Tuning a minibinder against bacterial ATPase P

The target is ATPase P, a bacterial protein, and the sequence used here may be just one domain of it. The binding site consists of an exposed strand, the loops beside it and parts of the neighbouring helices.

Target sequence: MMKIEIPGKGKINFKYLVSDFTGTLSIDGNLVPGVKEKLNQIAQFLEIYILTADTFGKAKEALKETKVKTYILEPENEDLQKENFIKKLGSEYVIALGNGKNDRKMVKQAKIGIAVMLEEGCAVETLINADIVVKSPIDALNLILNPKRLIAVLRT

Starting minibinder, 88 residues: REYDLRNVKSVDVDENGNFLEIELEDGDKILFSNFNFTKERMERFLERMRLDAERLYEAAKKAVEKIEDERRRRIIQSFADAIEEVLQ

Here is the predicted structure of the unmutated complex.
Amino acid sequence: MMKIEIPGKGKINFKYLVSDFTGTLSIDGNLVPGVKEKLNQIAQFLEIYILTADTFGKAKEALKETKVKTYILEPENEDLQKENFIKKLGSEYVIALGNGKNDRKMVKQAKIGIAVMLEEGCAVETLINADIVVKSPIDALNLILNPKRLIAVLRT
Amino acid sequence: REYDLRNVKSVDVDENGNFLEIELEDGDKILFSNFNFTKERMERFLERMRLDAERLYEAAKKAVEKIEDERRRRIIQSFADAIEEVLQ
């Protein structure tokens, strides 16, 4: 659990980190170096969910030895299923990471949505629906690990 | 054409009735957050997820027998019914 206060947004109590895998945490199915270690650090105080449509187990293999819960989403209407997952967790407790068009509703729905503009690209609809844009998953995870950065970016 | 079918361990619905979860023997979980279960949707799901219809149906039936909460039970029953249509 992570409690912060952001002037202009109020007091926030984060319980969950939710992220897409492909193109958000990985490039060509390989985790960006350093992501595993930072996920395990964050797992000490947030529950971490990775939402994927990967039916070949690439996400599970890449995320082995991490303290995350990986869910394979039923492959129909992924954007709505991601959004609904956030709603059912309780949107006010969630930080969400995404890059693809299928992430646009999830990042908008979460209390804080982060668009990750990595080498596989980031959909414009996801960029405009997010609260923060970063150039790597390392930068996104470091906002969580160093919450003064997160507060500075979003405060009014 | 050459592919591994993934082995189903169990079917469940969470305490709040929000998600239908399929746990696989290897520990992975497949998740439904939309409960409009149709034959056609289940056919596509089984193919894409590489699951055996009979094994999934049997896991769903076991869950229906175990779950006391009527709302959670009805969700799984609806799921099982759609899979049964695939088997026919």

All structures and outcomes described here are computed predictions, not laboratory measurements.

The binder's third strand pairs with the target's strand through backbone hydrogen bonds to target Ile72. On one side, binder loops meet target Phe85 and Lys88. On the other, the binder's first helix faces target Thr55, Glu74 and Glu76. Each mutant is made from the best design so far, initially the starting design, and compared with it.

M49H replaces a methionine in the binder's first helix that rests against target Thr55 and Ile72. With this mutant, binding is expected to stay about level, and it is not adopted. Histidine keeps the Thr55 contact and hydrogen-bonds to target Glu74, but binder Arg41 loses its salt bridge to that glutamate, so gains and losses may cancel.

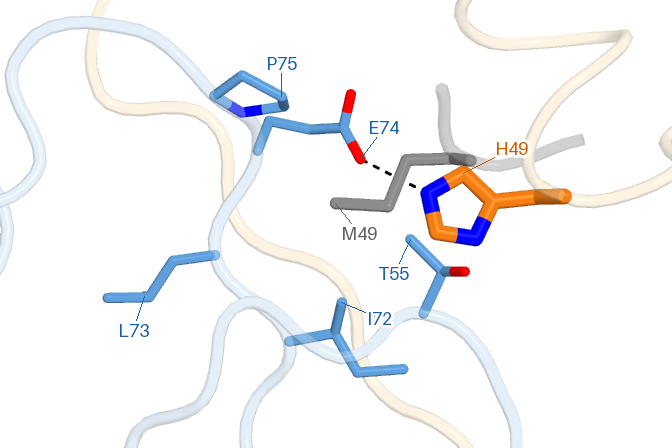
M49H near target Thr55, Ile72 and Glu74, with the old side chain in gray, the new one in orange and target residues in blue. Each close-up shows one of several predicted models, with close polar atoms joined by dashes; the text goes by what most predictions agree on, which may be fewer bonds.

F19Q changes a binder loop phenylalanine that lies against target Phe85 and Lys88. The replacement is predicted to strongly disfavor binding. The mutant cannot be placed reliably on the target, perhaps because a flexible, neutral amide is a poor substitute for a broad aromatic surface.

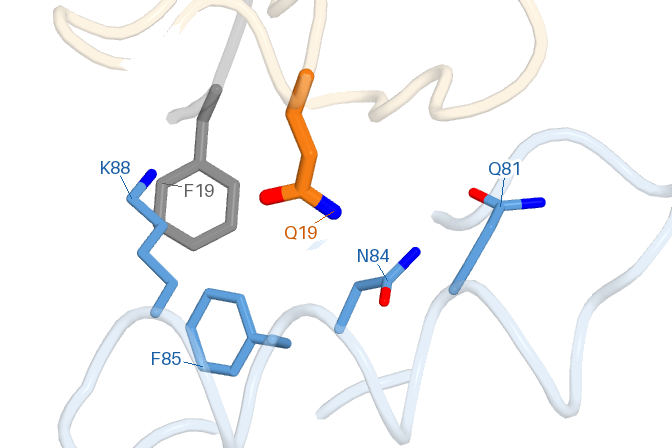
F19Q near target Gln81, Asn84, Phe85 and Lys88.

N18E alters the adjacent loop residue, which touches target Lys88 and hydrogen-bonds to it through the binder's backbone. The modelled outcome is a less stable complex. Despite its opposite charge, glutamate only grazes the lysine, and the salt bridge from binder Arg44 to target Glu76 disappears. Asparagine may better support the shape of this loop.

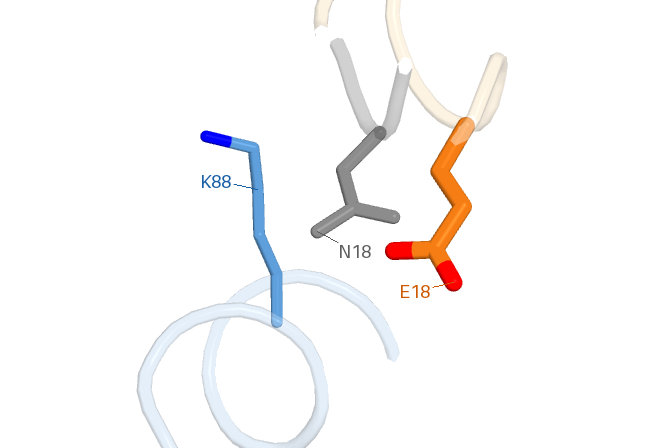
N18E beside target Lys88.

F19V puts valine in place of the binder ring that contacts target Phe85 and Lys88. Binding is expected to fall sharply. No dependable binding arrangement emerges, which suggests that being hydrophobic is not enough here: valine is probably too short to fill the space.

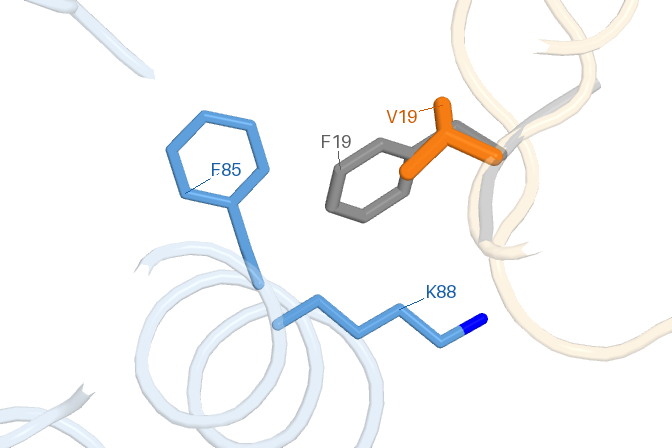
F19V laid onto the earlier design's pose, with target Phe85 and Lys88.

L31Y changes a leucine in the binder's third strand that sits against target Tyr71 and Phe85 and pairs with the backbone of target Ile72. It is computed to work heavily against binding. The binder's position becomes uncertain, possibly because the larger, stiffer tyrosine crowds the target's rings and disturbs the strand pairing.

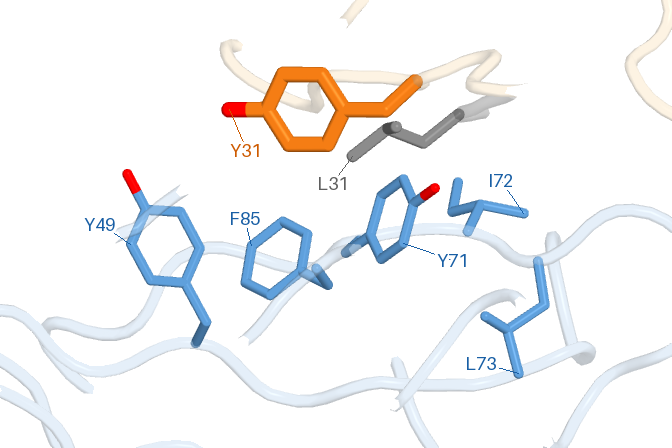
L31Y among target Tyr49, Tyr71, Ile72, Leu73 and Phe85.

F19D introduces a negative charge where the binder's phenylalanine meets target Phe85 and Lys88. The predicted result is a destabilized complex. Aspartate stays against Lys88 and forms a salt bridge with it, but leaves Phe85. The charge pair seems to repay only part of the lost aromatic contact.

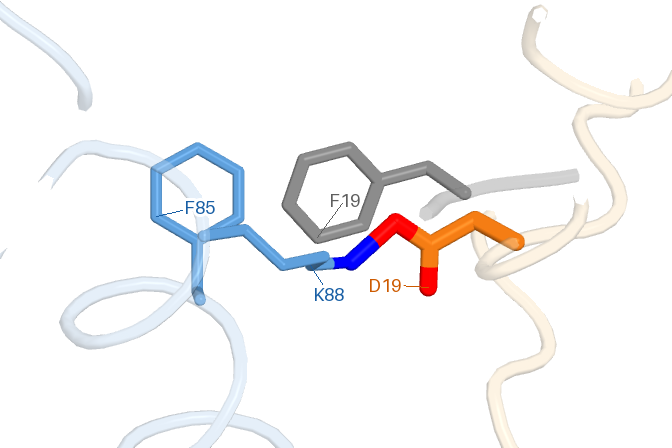
F19D beside target Phe85 and Lys88.

S33Y replaces the serine just after the binder's third strand, which hydrogen-bonds to target Asn84 and Lys88. Binding is expected to drop far below that of the best design so far. There is no trustworthy placement to inspect, but a bulky ring may not fit where the loop runs so close to the target helix.

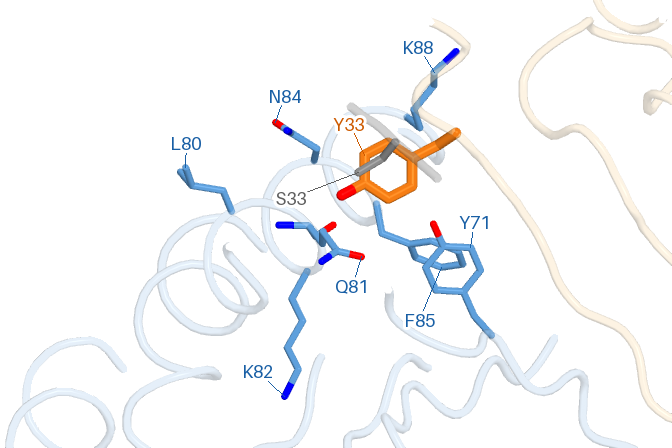
S33Y with nearby target residues, including Gln81, Asn84, Phe85 and Lys88.

R41N exchanges the arginine in the binder's first helix that forms a salt bridge with target Glu74. In the prediction, this greatly disfavors binding. The mutant has no well-defined position on the target. Asparagine is short and uncharged, so it probably cannot tether the helix to this acidic loop.

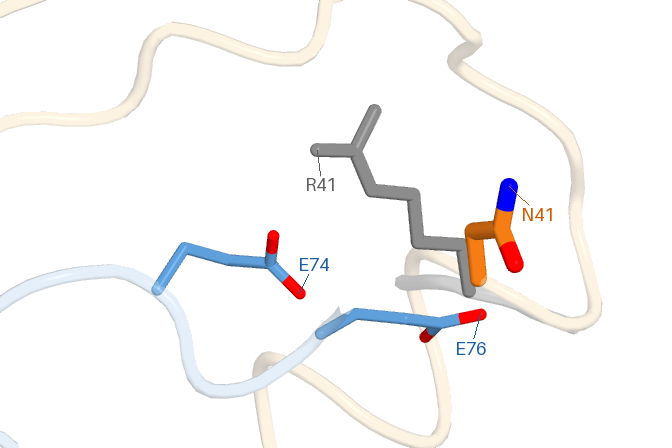
R41N laid onto the earlier design's pose, with target Glu74 and Glu76.

F19W enlarges the binder ring that touches target Phe85 and Lys88. The computed outcome is a more stable complex, and this mutant becomes the best design so far. Tryptophan contacts target Phe85 and Leu89, while elsewhere binder Arg6 gains a hydrogen bond to the backbone of target Thr55. The wider ring likely covers more of the helix's hydrophobic face, something glutamine, valine and aspartate cannot do.

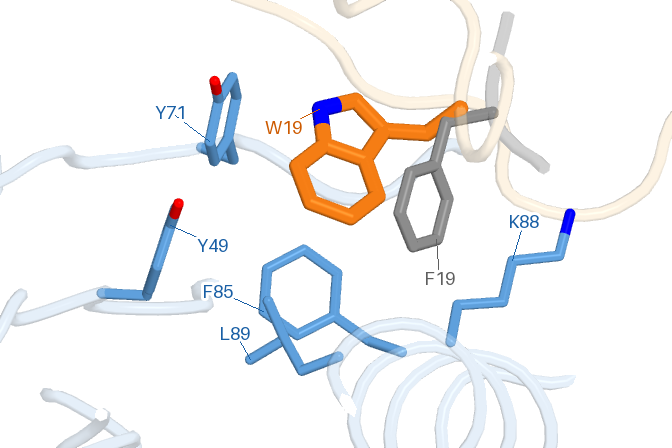
F19W among target Tyr49, Tyr71, Phe85, Lys88 and Leu89.

F35R, made with F19W carried forward, changes a binder loop phenylalanine that only brushes target Lys88. Binding is expected to decrease steeply. Arginine forms a salt bridge with target Glu74, but binder Trp19 leaves target Leu89, and binder Asn18 and Glu21 lose their hydrogen bonds to target Lys88 and Tyr71, respectively. The phenylalanine may help shape the binder despite making little direct contact.

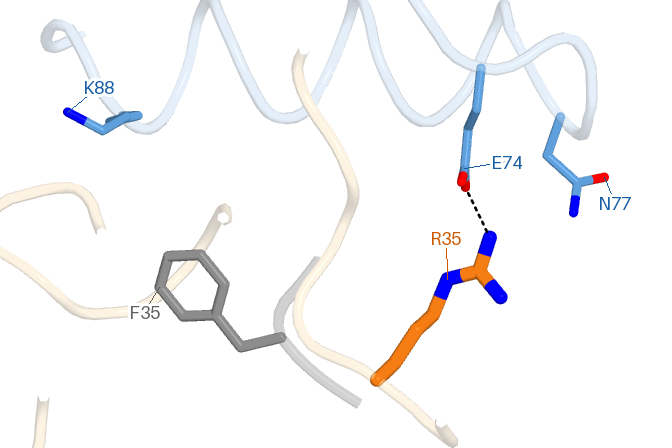
F35R near target Glu74, Asn77 and Lys88.

F32L replaces a ring in the binder's third strand that leans on target Glu74. The replacement is predicted to favor binding, and it joins F19W in the best design so far. Leucine keeps the Glu74 contact, binder Leu31 gains target Leu73, and binder Met49 gains target Ile72, while binder Trp19 trades target Leu89 for Lys88. The smaller side chain may let the surfaces settle together, outweighing the backbone hydrogen bonds lost at binder Leu31 and Ser33.

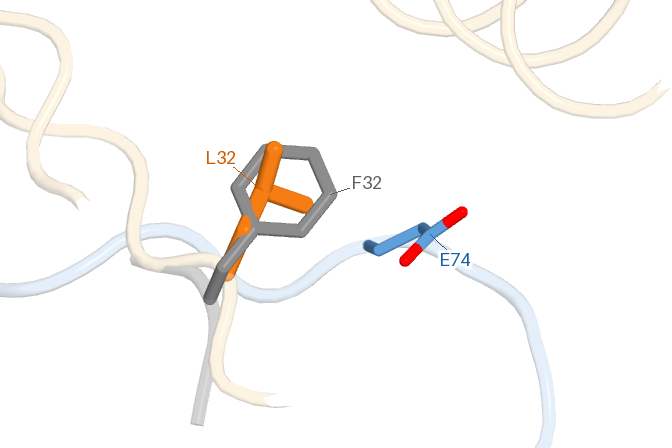
F32L beside target Glu74.

S33P alters the binder loop serine, which now makes only glancing contact with target Lys88. The modelled outcome is a greatly destabilized complex, with no reliable placement of the binder. Proline restricts the backbone and lacks an amide hydrogen, so it may distort the exit from the strand. Together with S33Y, this points to a need for a small, adaptable residue.

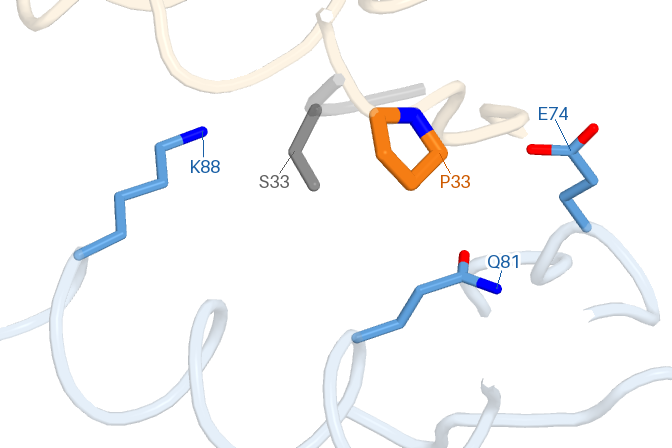
S33P near target Glu74, Gln81 and Lys88.

R6D reverses the charge of a binder loop residue that hydrogen-bonds to the backbone of target Thr55. Much weaker binding is expected. Aspartate finds no lasting partner, the binder shifts, and its Glu21 loses target Tyr71. Arginine's reach and ability to donate hydrogen bonds probably help hold this edge in place.

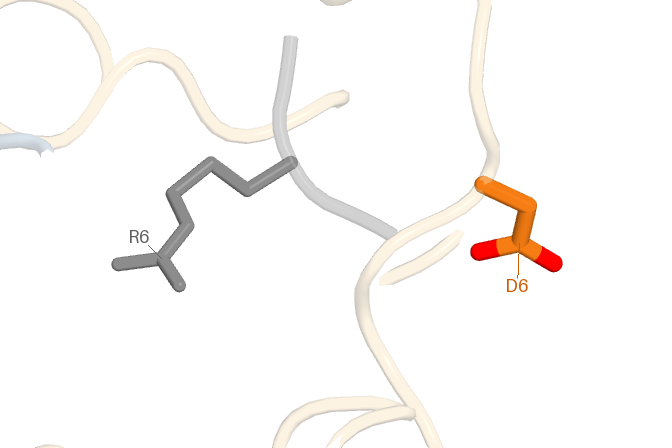
R6D with the old binder laid onto the new pose and no target residue close enough to be drawn.

D28I changes an aspartate in the binder's third strand that lies against target Lys60 and Ile72. It is computed to disfavor binding. Isoleucine touches the same residues, but binder Ile30 loses target Ile72, and binder Arg50 loses a hydrogen bond to the backbone of target Thr55. The branched side chain may displace its neighbours, and it offers no charge to complement the lysine.

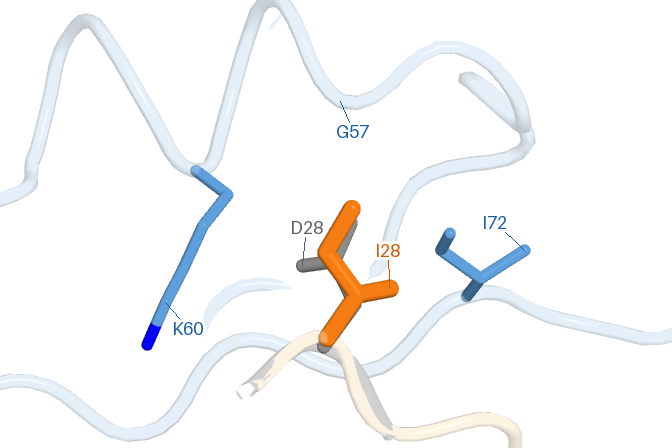
D28I near target Gly57, Lys60 and Ile72.

M49H is now made alongside F19W/F32L, where the binder's methionine again contacts target Thr55 and Ile72. The predicted result is a far less stable complex. As before, histidine hydrogen-bonds to target Glu74 while binder Arg41 loses its salt bridge, but this time binder Glu21 also parts from target Tyr71. The adjusted interface may accommodate histidine less easily, so a replacement that is neutral in one design can be costly in another.

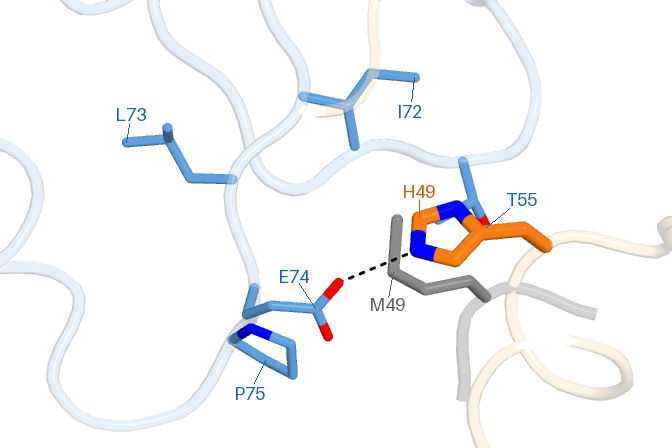
M49H near target Thr55, Ile72, Leu73, Glu74 and Pro75.

K29I replaces a lysine in the binder's third strand that rests on target Tyr71 and pairs with the backbone of target Ile72. Binding is expected to remain about the same, and the mutant is not kept. Isoleucine preserves both interactions, suggesting that the backbone and some nonpolar surface matter more here than charge.

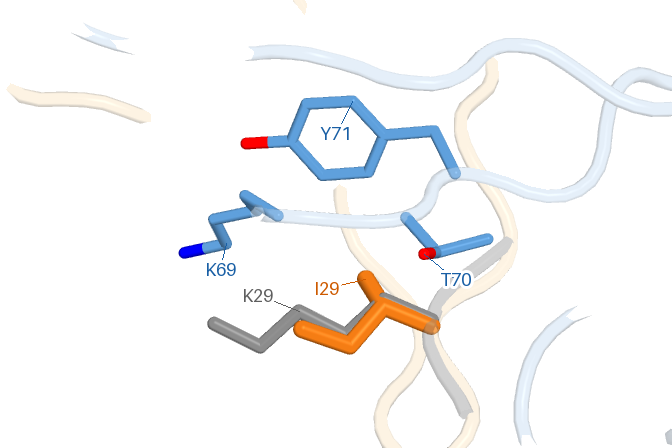
K29I beside target Lys69, Thr70 and Tyr71.

D26Q changes a binder loop aspartate whose backbone hydrogen-bonds to target Lys60. Its predicted influence on binding is roughly neutral, so aspartate stays. Glutamine makes no persistent contact, and binder Leu31 loses target Leu73. Neither lost interaction appears essential.

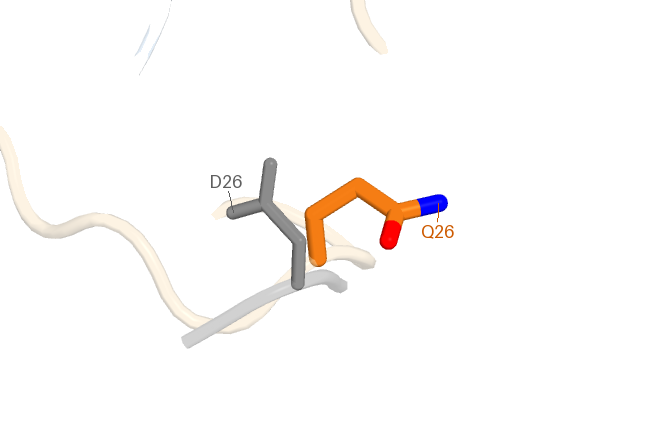
D26Q, with no target residue close enough to be drawn.

The best design overall is F19W/F32L. It is predicted to bind far better than the starting design, and its interface is modelled with confidence.

Final sequence: REYDLRNVKSVDVDENGNWLEIELEDGDKILLSNFNFTKERMERFLERMRLDAERLYEAAKKAVEKIEDERRRRIIQSFADAIEEVLQ

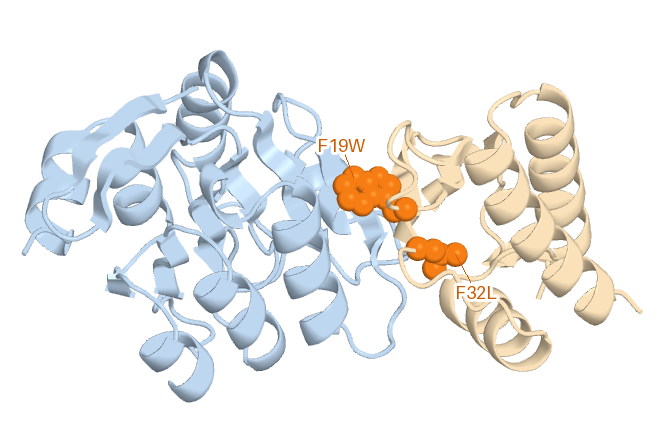
The whole final complex, with the target in pale blue, the binder in pale orange and the F19W/F32L side chains as orange spheres.

For this target, the predictions favor a binder strand paired with target Ile72 and flanked by hydrophobic side chains of suitable size. On the binder, that means a large aromatic at position 19 against target Phe85, leucine rather than an aromatic ring at 31 and 32, and methionine at 49 against target Thr55 and Ile72. Around this core, they favor binder Arg41 for target Glu74, binder Arg6 for the backbone of target Thr55, binder Asn18 beside target Lys88, and binder Asp28 near target Lys60. Binder positions 26 and 29 tolerate the replacements tried.

The predictions argue against small or polar residues at binder position 19, tyrosine or proline at 33, and histidine at 49. They also discourage adding a charge merely because an opposite one is nearby: at binder positions 19 and 35, a new salt bridge does not make up for what is lost.